# Minibinder design against a SirA family protein

The target was a SirA family protein from Sulfolobaceae.

Target sequence: MSEVIQSKEELRSYLQAKEAIGTDKVEVVVTEDVLEASPEIARKYNYSIVDGEDLPNGYVKLYLVYRKLK

Starting binder sequence: SKEEEEAFKQDLIRVLAVKVRIFMKRRGFRLSEKDIMRVAREILAYMVRRYGDEYPKVSSTKVAKEYVAELAARLAQ

Co-folded model of the target and the binder:
Amino acid sequence: MSEVIQSKEELRSYLQAKEAIGTDKVEVVVTEDVLEASPEIARKYNYSIVDGEDLPNGYVKLYLVYRKLK
Amino acid sequence: SKEEEEAFKQDLIRVLAVKVRIFMKRRGFRLSEKDIMRVAREILAYMVRRYGDEYPKVSSTKVAKEYVAELAARLAQ
């Protein structure tokens, strides 16, 4: 099913949940507005953005990888 | 920290690269991934130079659109 994250709070909750269960690699579809905030949000939950893919309907698929900081 | 700031810059470069690809496609240009990344890094360097410490607060969409418009104009010559 298509699950598009359409708000910053939704992305924060999504990545917080993924971090809590130890997910190393995350793929998420976001709107352009959410994309704008994604570096800040990914950093907050210790994910790095390693790639992005434009989709036909104007959404963006992001590929994130958990980074462990000392 | 410097490591956290560098990580943020790399993430922003990836977002900028996506925007560059989208905006160039809309104008009929298809750049290599290498060139897209180079342009994304140039846009980030410009943002840091122009806006200093405020660069994270500046709309990357607005800056990328302006940069791509100028780049596309040069490529069309």
């Amino acid at each position: 099913m298509s699950e598009v994250i359409q708000s910053k709070e939704e992305l924060r909750s999504y990545l917080q949940a993924k971090e809590a269960i130890g997910t190393d690699k995350v793929e998420v579809v976001v709107t352009e507005d959410v994309l704008e905030a994604s570096p800040e949000i990914a950093r907050k939950y210790n994910y790095s953005i390693v790639d992005g893919e434009d989709l036909p309907n104007g959404y963006v698929k992001l590929y994130l990888v958990y980074r462990k900081l000392k | 920290s410097k490591e956290e700031e560098e990580a943020f810059k790399q993430d922003l470069i990836r977002v900028l690269a996506v925007k560059v690809r989208i905006f160039m496609k809309r104008r009929g240009f298809r750049l290599s991934e290498k060139d897209i990344m180079r342009v994304a890094r140039e846009i980030l360097a410009y943002m840091v130079r122009r806006y200093g410490d405020e660069y994270p607060k500046v709309s990357s969409t607005k800056v990328a659109k302006e940069y791509v418009a100028e780049l596309a104009a040069r490529l069309a010559q």

None of these binders was made or assayed, so all structures and outcomes are computed predictions.

Trial 1. D11->K, in helix 1 of the binder, was strongly disfavored by the calculation relative to the starting design, which remained the parent. The aspartate had rested against target P39, S48 and I49, with a hydrogen bond to the I49 backbone and a salt bridge to target R67. The variant could not be placed reliably on the target. Lysine may have been too long for this site, and its charge may have repelled R67.

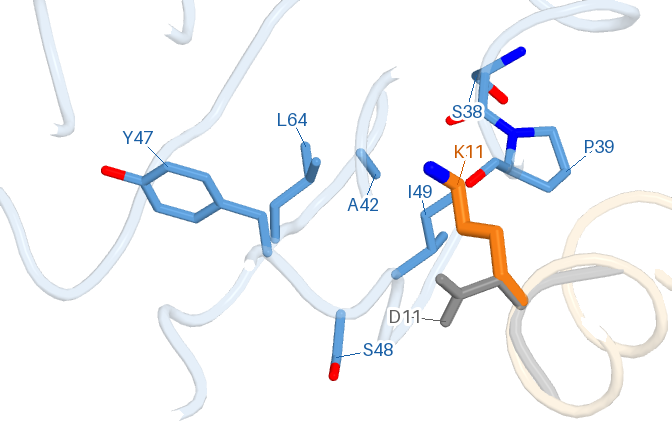
D11->K with the variant laid onto the parent's pose, showing the old side chain in gray, the new one in orange and target residues, including P39, S48 and I49, in blue. Only one of the repeated predictions is pictured each time, with dashes for its possible hydrogen bonds; some don't hold up in repeat predictions, and the text doesn't count them.

Trial 2. Predicted binding was weaker with F8->M in helix 1. The phenylalanine ring had lain against P39 and E40 on a target helix, whereas the variant's binding position was uncertain. A flexible methionine probably covered this surface less well than a flat, rigid ring.

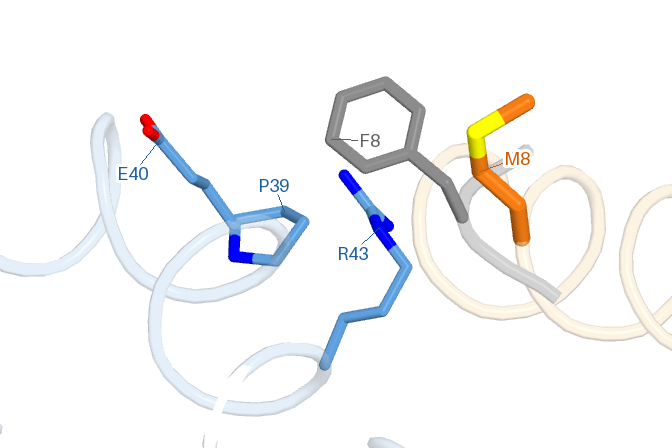
F8->M beside target P39, E40 and R43.

Trial 3. V58->K, in a binder loop, was predicted to destabilize the complex. The valine had only grazed target E36, and no dependable arrangement emerged for the variant. The contacts therefore did not explain the loss.

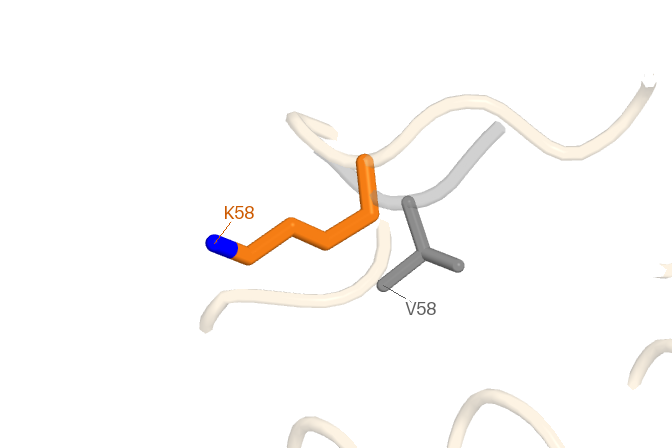
V58->K, with no target residue close enough to be drawn.

Trial 4. With D11->S, the modelled interaction got much stronger. Serine gave up the salt bridge to target R67 and the packing against target S48, but it still touched target P39 and I49 and kept the hydrogen bond to the I49 backbone. A small, neutral side chain plausibly supplied that bond without the cost of partly burying a charge. This variant became the parent.

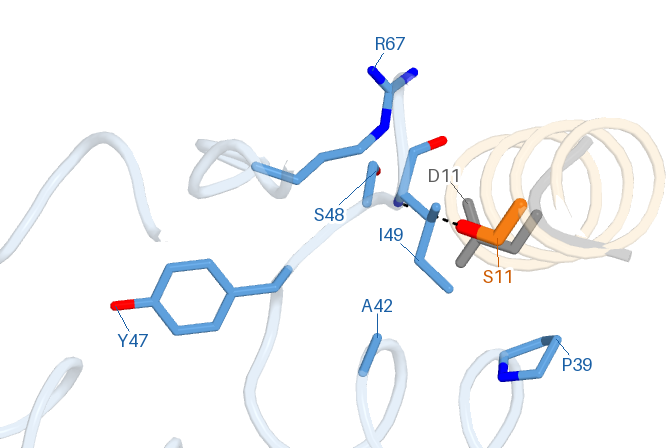
D11->S among target P39, S48, I49 and R67.

Trial 5. Q10->L left predicted binding about the same and was not kept. Both side chains made only marginal contact with target I49 from this helix 1 position, so the greater hydrophobicity of leucine apparently had little to act on.

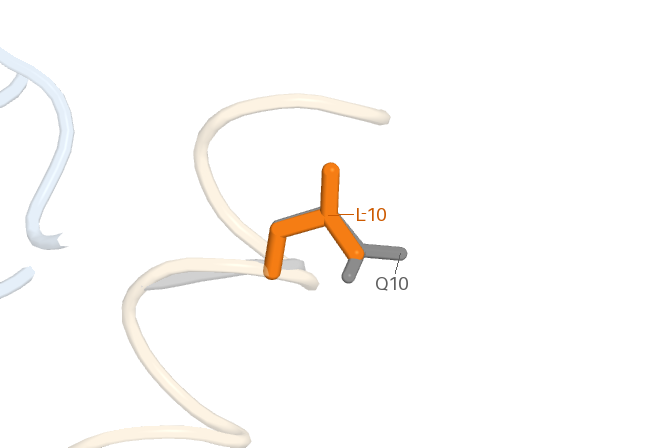
Q10->L, with no target residue within drawing distance.

Trial 6. The V18->Y variant was expected to be a much weaker binder. From helix 1, valine had fitted against target strand residues G52 and V60. Tyrosine reached target E32, L35, D54 and V60 and hydrogen bonded to E32, while binder R14 gained packing and a salt bridge with target D51. However, binder K19 lost its packing on target L35, binder R21 its hydrogen bond to the target G52 backbone, and binder I22 its contact with target D54. The bulky ring seems to have made its contacts by displacing its neighbors.

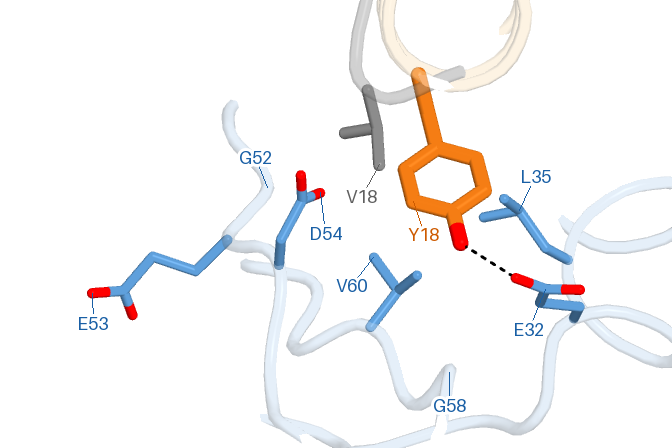
V18->Y with target E32, L35, G52, D54 and V60.

Trial 7. R14->G, in helix 1, was predicted to destabilize the complex greatly. Arginine had lain along target I49 and V50 and hydrogen bonded to the V50 backbone. Glycine held no lasting contact, and a new hydrogen bond from the backbone of binder A7 to target S48 did not compensate. Uncovering the target strand was a likely cause, and glycine may also have loosened the helix.

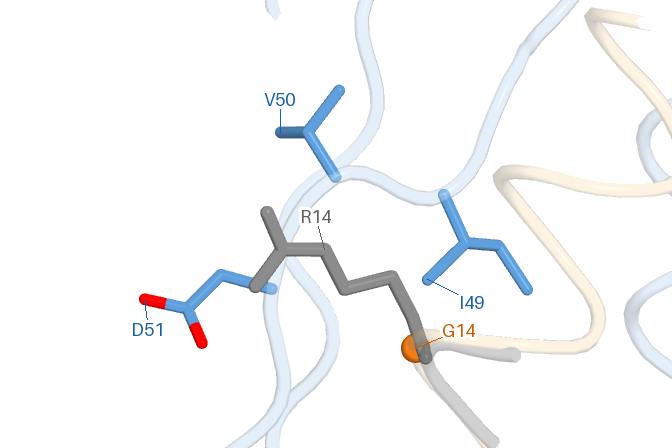
R14->G next to target I49, V50 and D51.

Trial 8. The calculation disfavored K25->T, farther along helix 1. Lysine had formed a salt bridge with target D54, whereas threonine made no persistent contact. Binder R21 also lost its hydrogen bond to the target G52 backbone. Threonine presumably lacked both the reach and the charge to engage the aspartate.

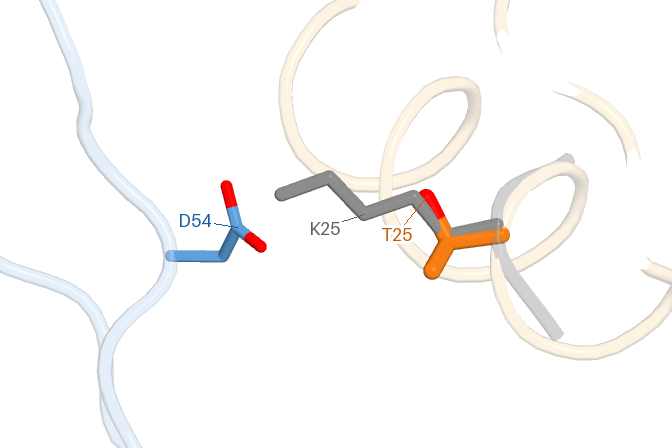
K25->T and target D54.

Trial 9. The modelled interaction got weaker with A7->K in helix 1. Alanine had touched target R67, and lysine kept that contact while adding a hydrogen bond to the R67 backbone. Bringing like charges together may have cost more than the new bond returned.

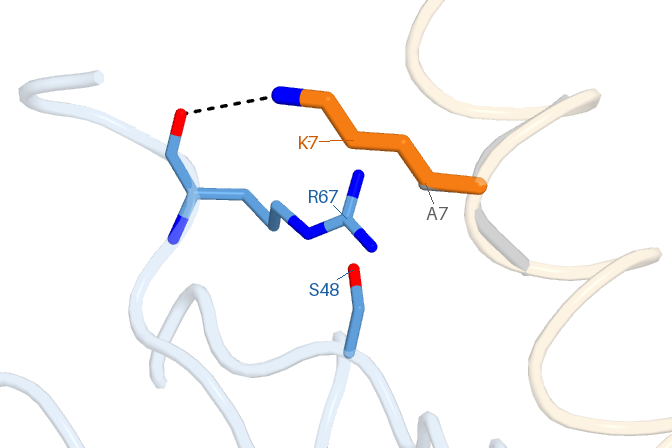
A7->K near target S48 and R67.

Trial 10. K19->Q, in helix 1, was favored by the calculation. Lysine had leaned on target L35 and formed a salt bridge with target E36, while glutamine only brushed them. Binder S60 also lost a hydrogen bond to E36. These losses did not account for the gain, although removing a charge from a partly buried position might have helped. The new parent carried D11->S + K19->Q.

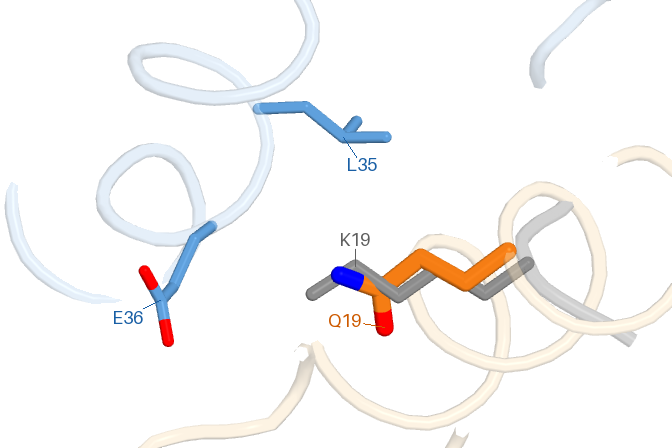
K19->Q beside target L35 and E36.

Trial 11. R14->W made little difference to the modelled interaction, and the parent kept its arginine. Tryptophan preserved the packing against target I49 and V50 and the hydrogen bond to the V50 backbone. It also reached target D51, while the backbone of binder S60 lost its hydrogen bond to target E36. Taken with the glycine result, this suggested that covering the strand and donating a hydrogen bond mattered more than positive charge.

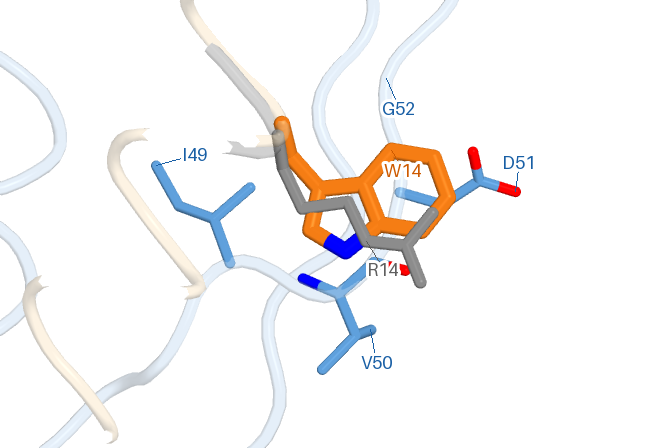
R14->W along target I49, V50, D51 and G52.

Trial 12. Predicted binding was far weaker after S11->M. Methionine lay against target R43, S48 and I49, but lacked the serine's contact with target P39 and its hydrogen bond to the I49 backbone. Elsewhere, binder E4 came away from target L69, binder L12 left target P39, and binder R21 lost its salt bridge to target D54. As with lysine, a long side chain probably did not fit here and disturbed the seating of the helix.

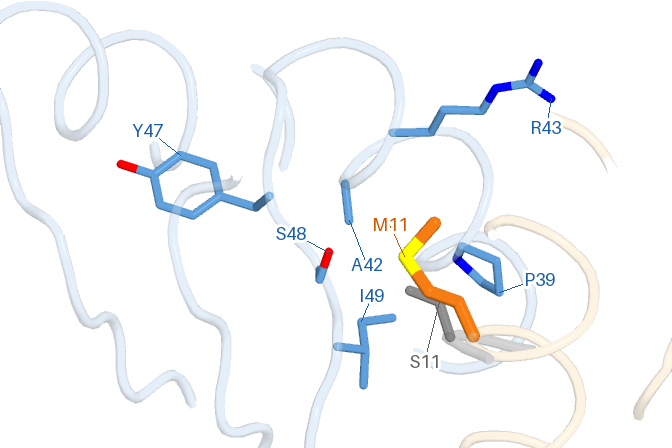
S11->M among target P39, R43, S48 and I49.

Trial 13. I22->R, in helix 1, was expected to give a weaker binder. Isoleucine had simply rested on target D54. Arginine formed salt bridges with target E32 and D54, hydrogen bonded to the backbone of target G58 and Y59, and packed against G58. Meanwhile, binder K25 lost its salt bridge to D54, and binder E4 shifted from target L69 to R43. The arginine may have competed with K25, and its polar contacts may not have repaid the cost of shedding water.

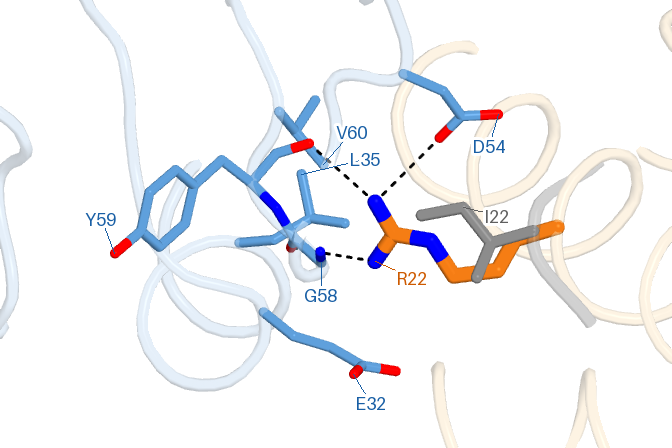
I22->R with target E32, D54, G58 and Y59.

Trial 14. The calculation neither favored nor disfavored R21->T, and this helix 1 replacement was not carried forward. The arginine's salt bridge to target D54 gave way to a faint contact from threonine. That bridge appeared dispensable, perhaps because binder K25 still paired with the same aspartate.

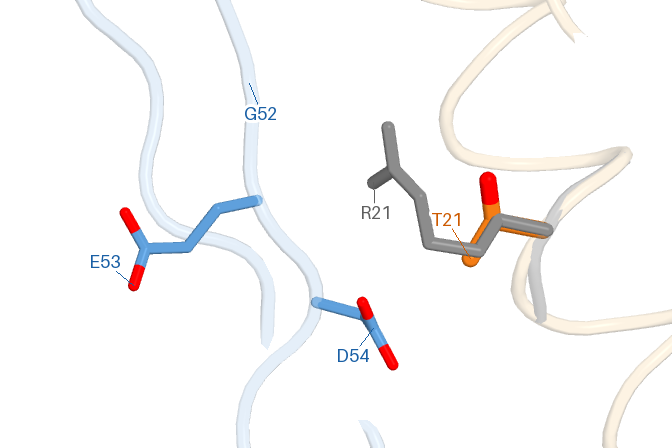
R21->T near target G52, E53 and D54.

Trial 15. The V18->I variant was expected to bind about as well as the parent, which stayed in place. Isoleucine retained the valine's contacts with target G52 and V60 and added target L35. The site seemed to have room for a slightly larger aliphatic group, in contrast to the tyrosine ring, without rewarding it.

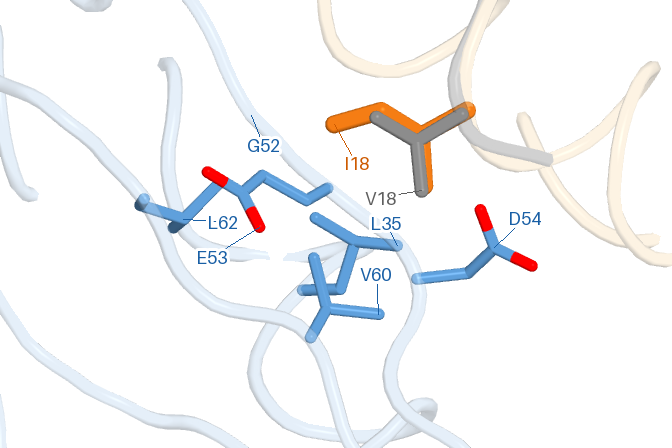
V18->I among target L35, G52 and V60.

Trial 16. F8->Q made the modelled interaction much weaker. In the parent, the ring covered target P39, E40 and R43, whereas glutamine scarcely reached E40 and R43. Binder S11 lost both its packing and its hydrogen bond with target I49, and binder E4 lost target L69. New contacts from binder V18 and R21 to target D51, and from binder Q19 to target L35, did not make up for this. Together with the methionine result, this suggested that the ring helped seat this end of helix 1.

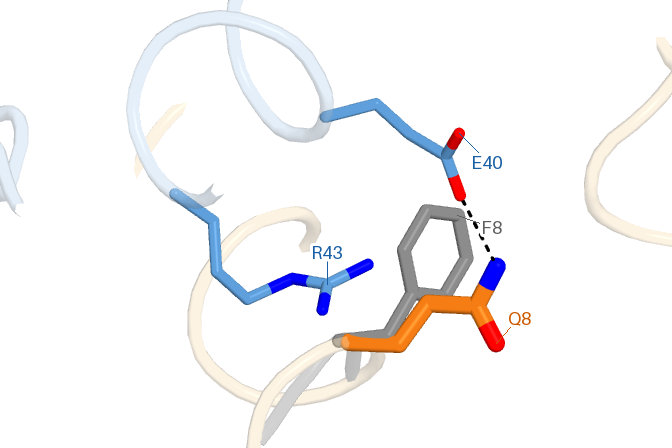
F8->Q beside target E40 and R43, with the parent laid onto the variant's pose.

Trial 17. Predicted stability of the complex was essentially unchanged by E4->L, which was not adopted. Near the start of helix 1, glutamate and leucine both lay against target L69, so that contact apparently did not depend on charge.

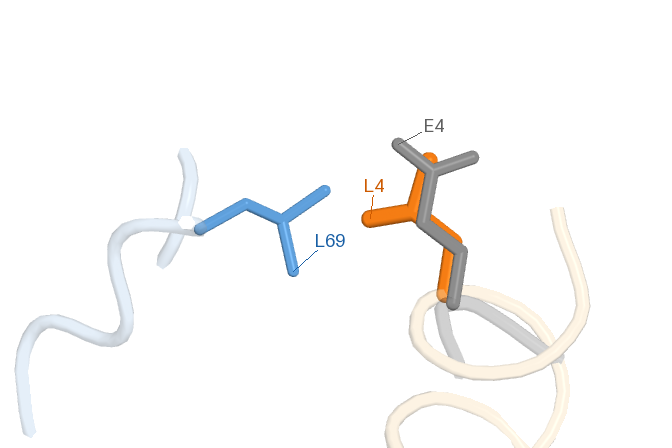
E4->L next to target L69.

The best design overall was the last parent, carrying D11->S + K19->Q. Its predicted binding was much stronger than that of the starting design, and its interface was modelled with confidence.

Final binder sequence: SKEEEEAFKQSLIRVLAVQVRIFMKRRGFRLSEKDIMRVAREILAYMVRRYGDEYPKVSSTKVAKEYVAELAARLAQ

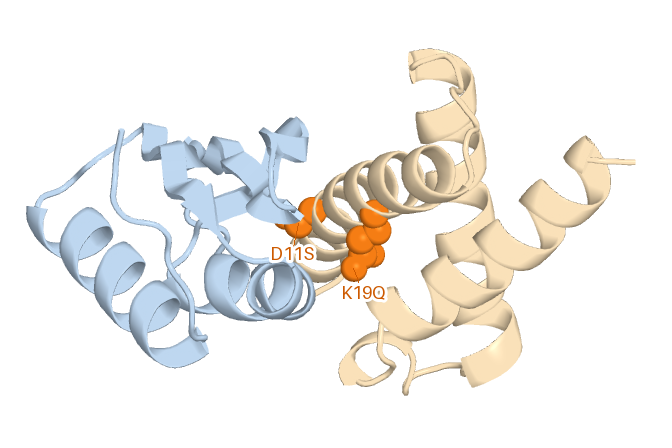
The whole final complex, with the target in pale blue, the binder in pale orange and the side chains from D11->S + K19->Q as orange spheres.

In the final model, binder helix 1 carried most of the interface, lying across the target's helical surface around L35 and P39 and the strand from I49 to D54. The predictions favored an aromatic ring at binder position 8, over target P39, E40 and R43, and a small, neutral serine at position 11 that could hydrogen bond to the target I49 backbone. At binder position 14 they favored a large side chain, arginine or tryptophan, that covered the strand and bonded to its backbone. They also preferred a compact aliphatic residue at binder position 18, glutamine over lysine at 19, isoleucine over arginine at 22, and a lysine at 25 to pair with target D54.

Binder positions 4, 10 and 21 tolerated the replacements tried. Other contacts were present but never probed directly: binder E3 with target L69, binder L12 and V15 around target P39, binder R26 with target E32, and binder S59, S60 and T61 with target E36.

The predictions argued against long side chains at binder position 11, a bulky ring at 18, glycine at 14, loss of the ring at 8, and lysine at 7 or 58. They did not reward extra hydrogen bonds or salt bridges that came at the expense of neighboring contacts, and favored side chains that fitted the available space.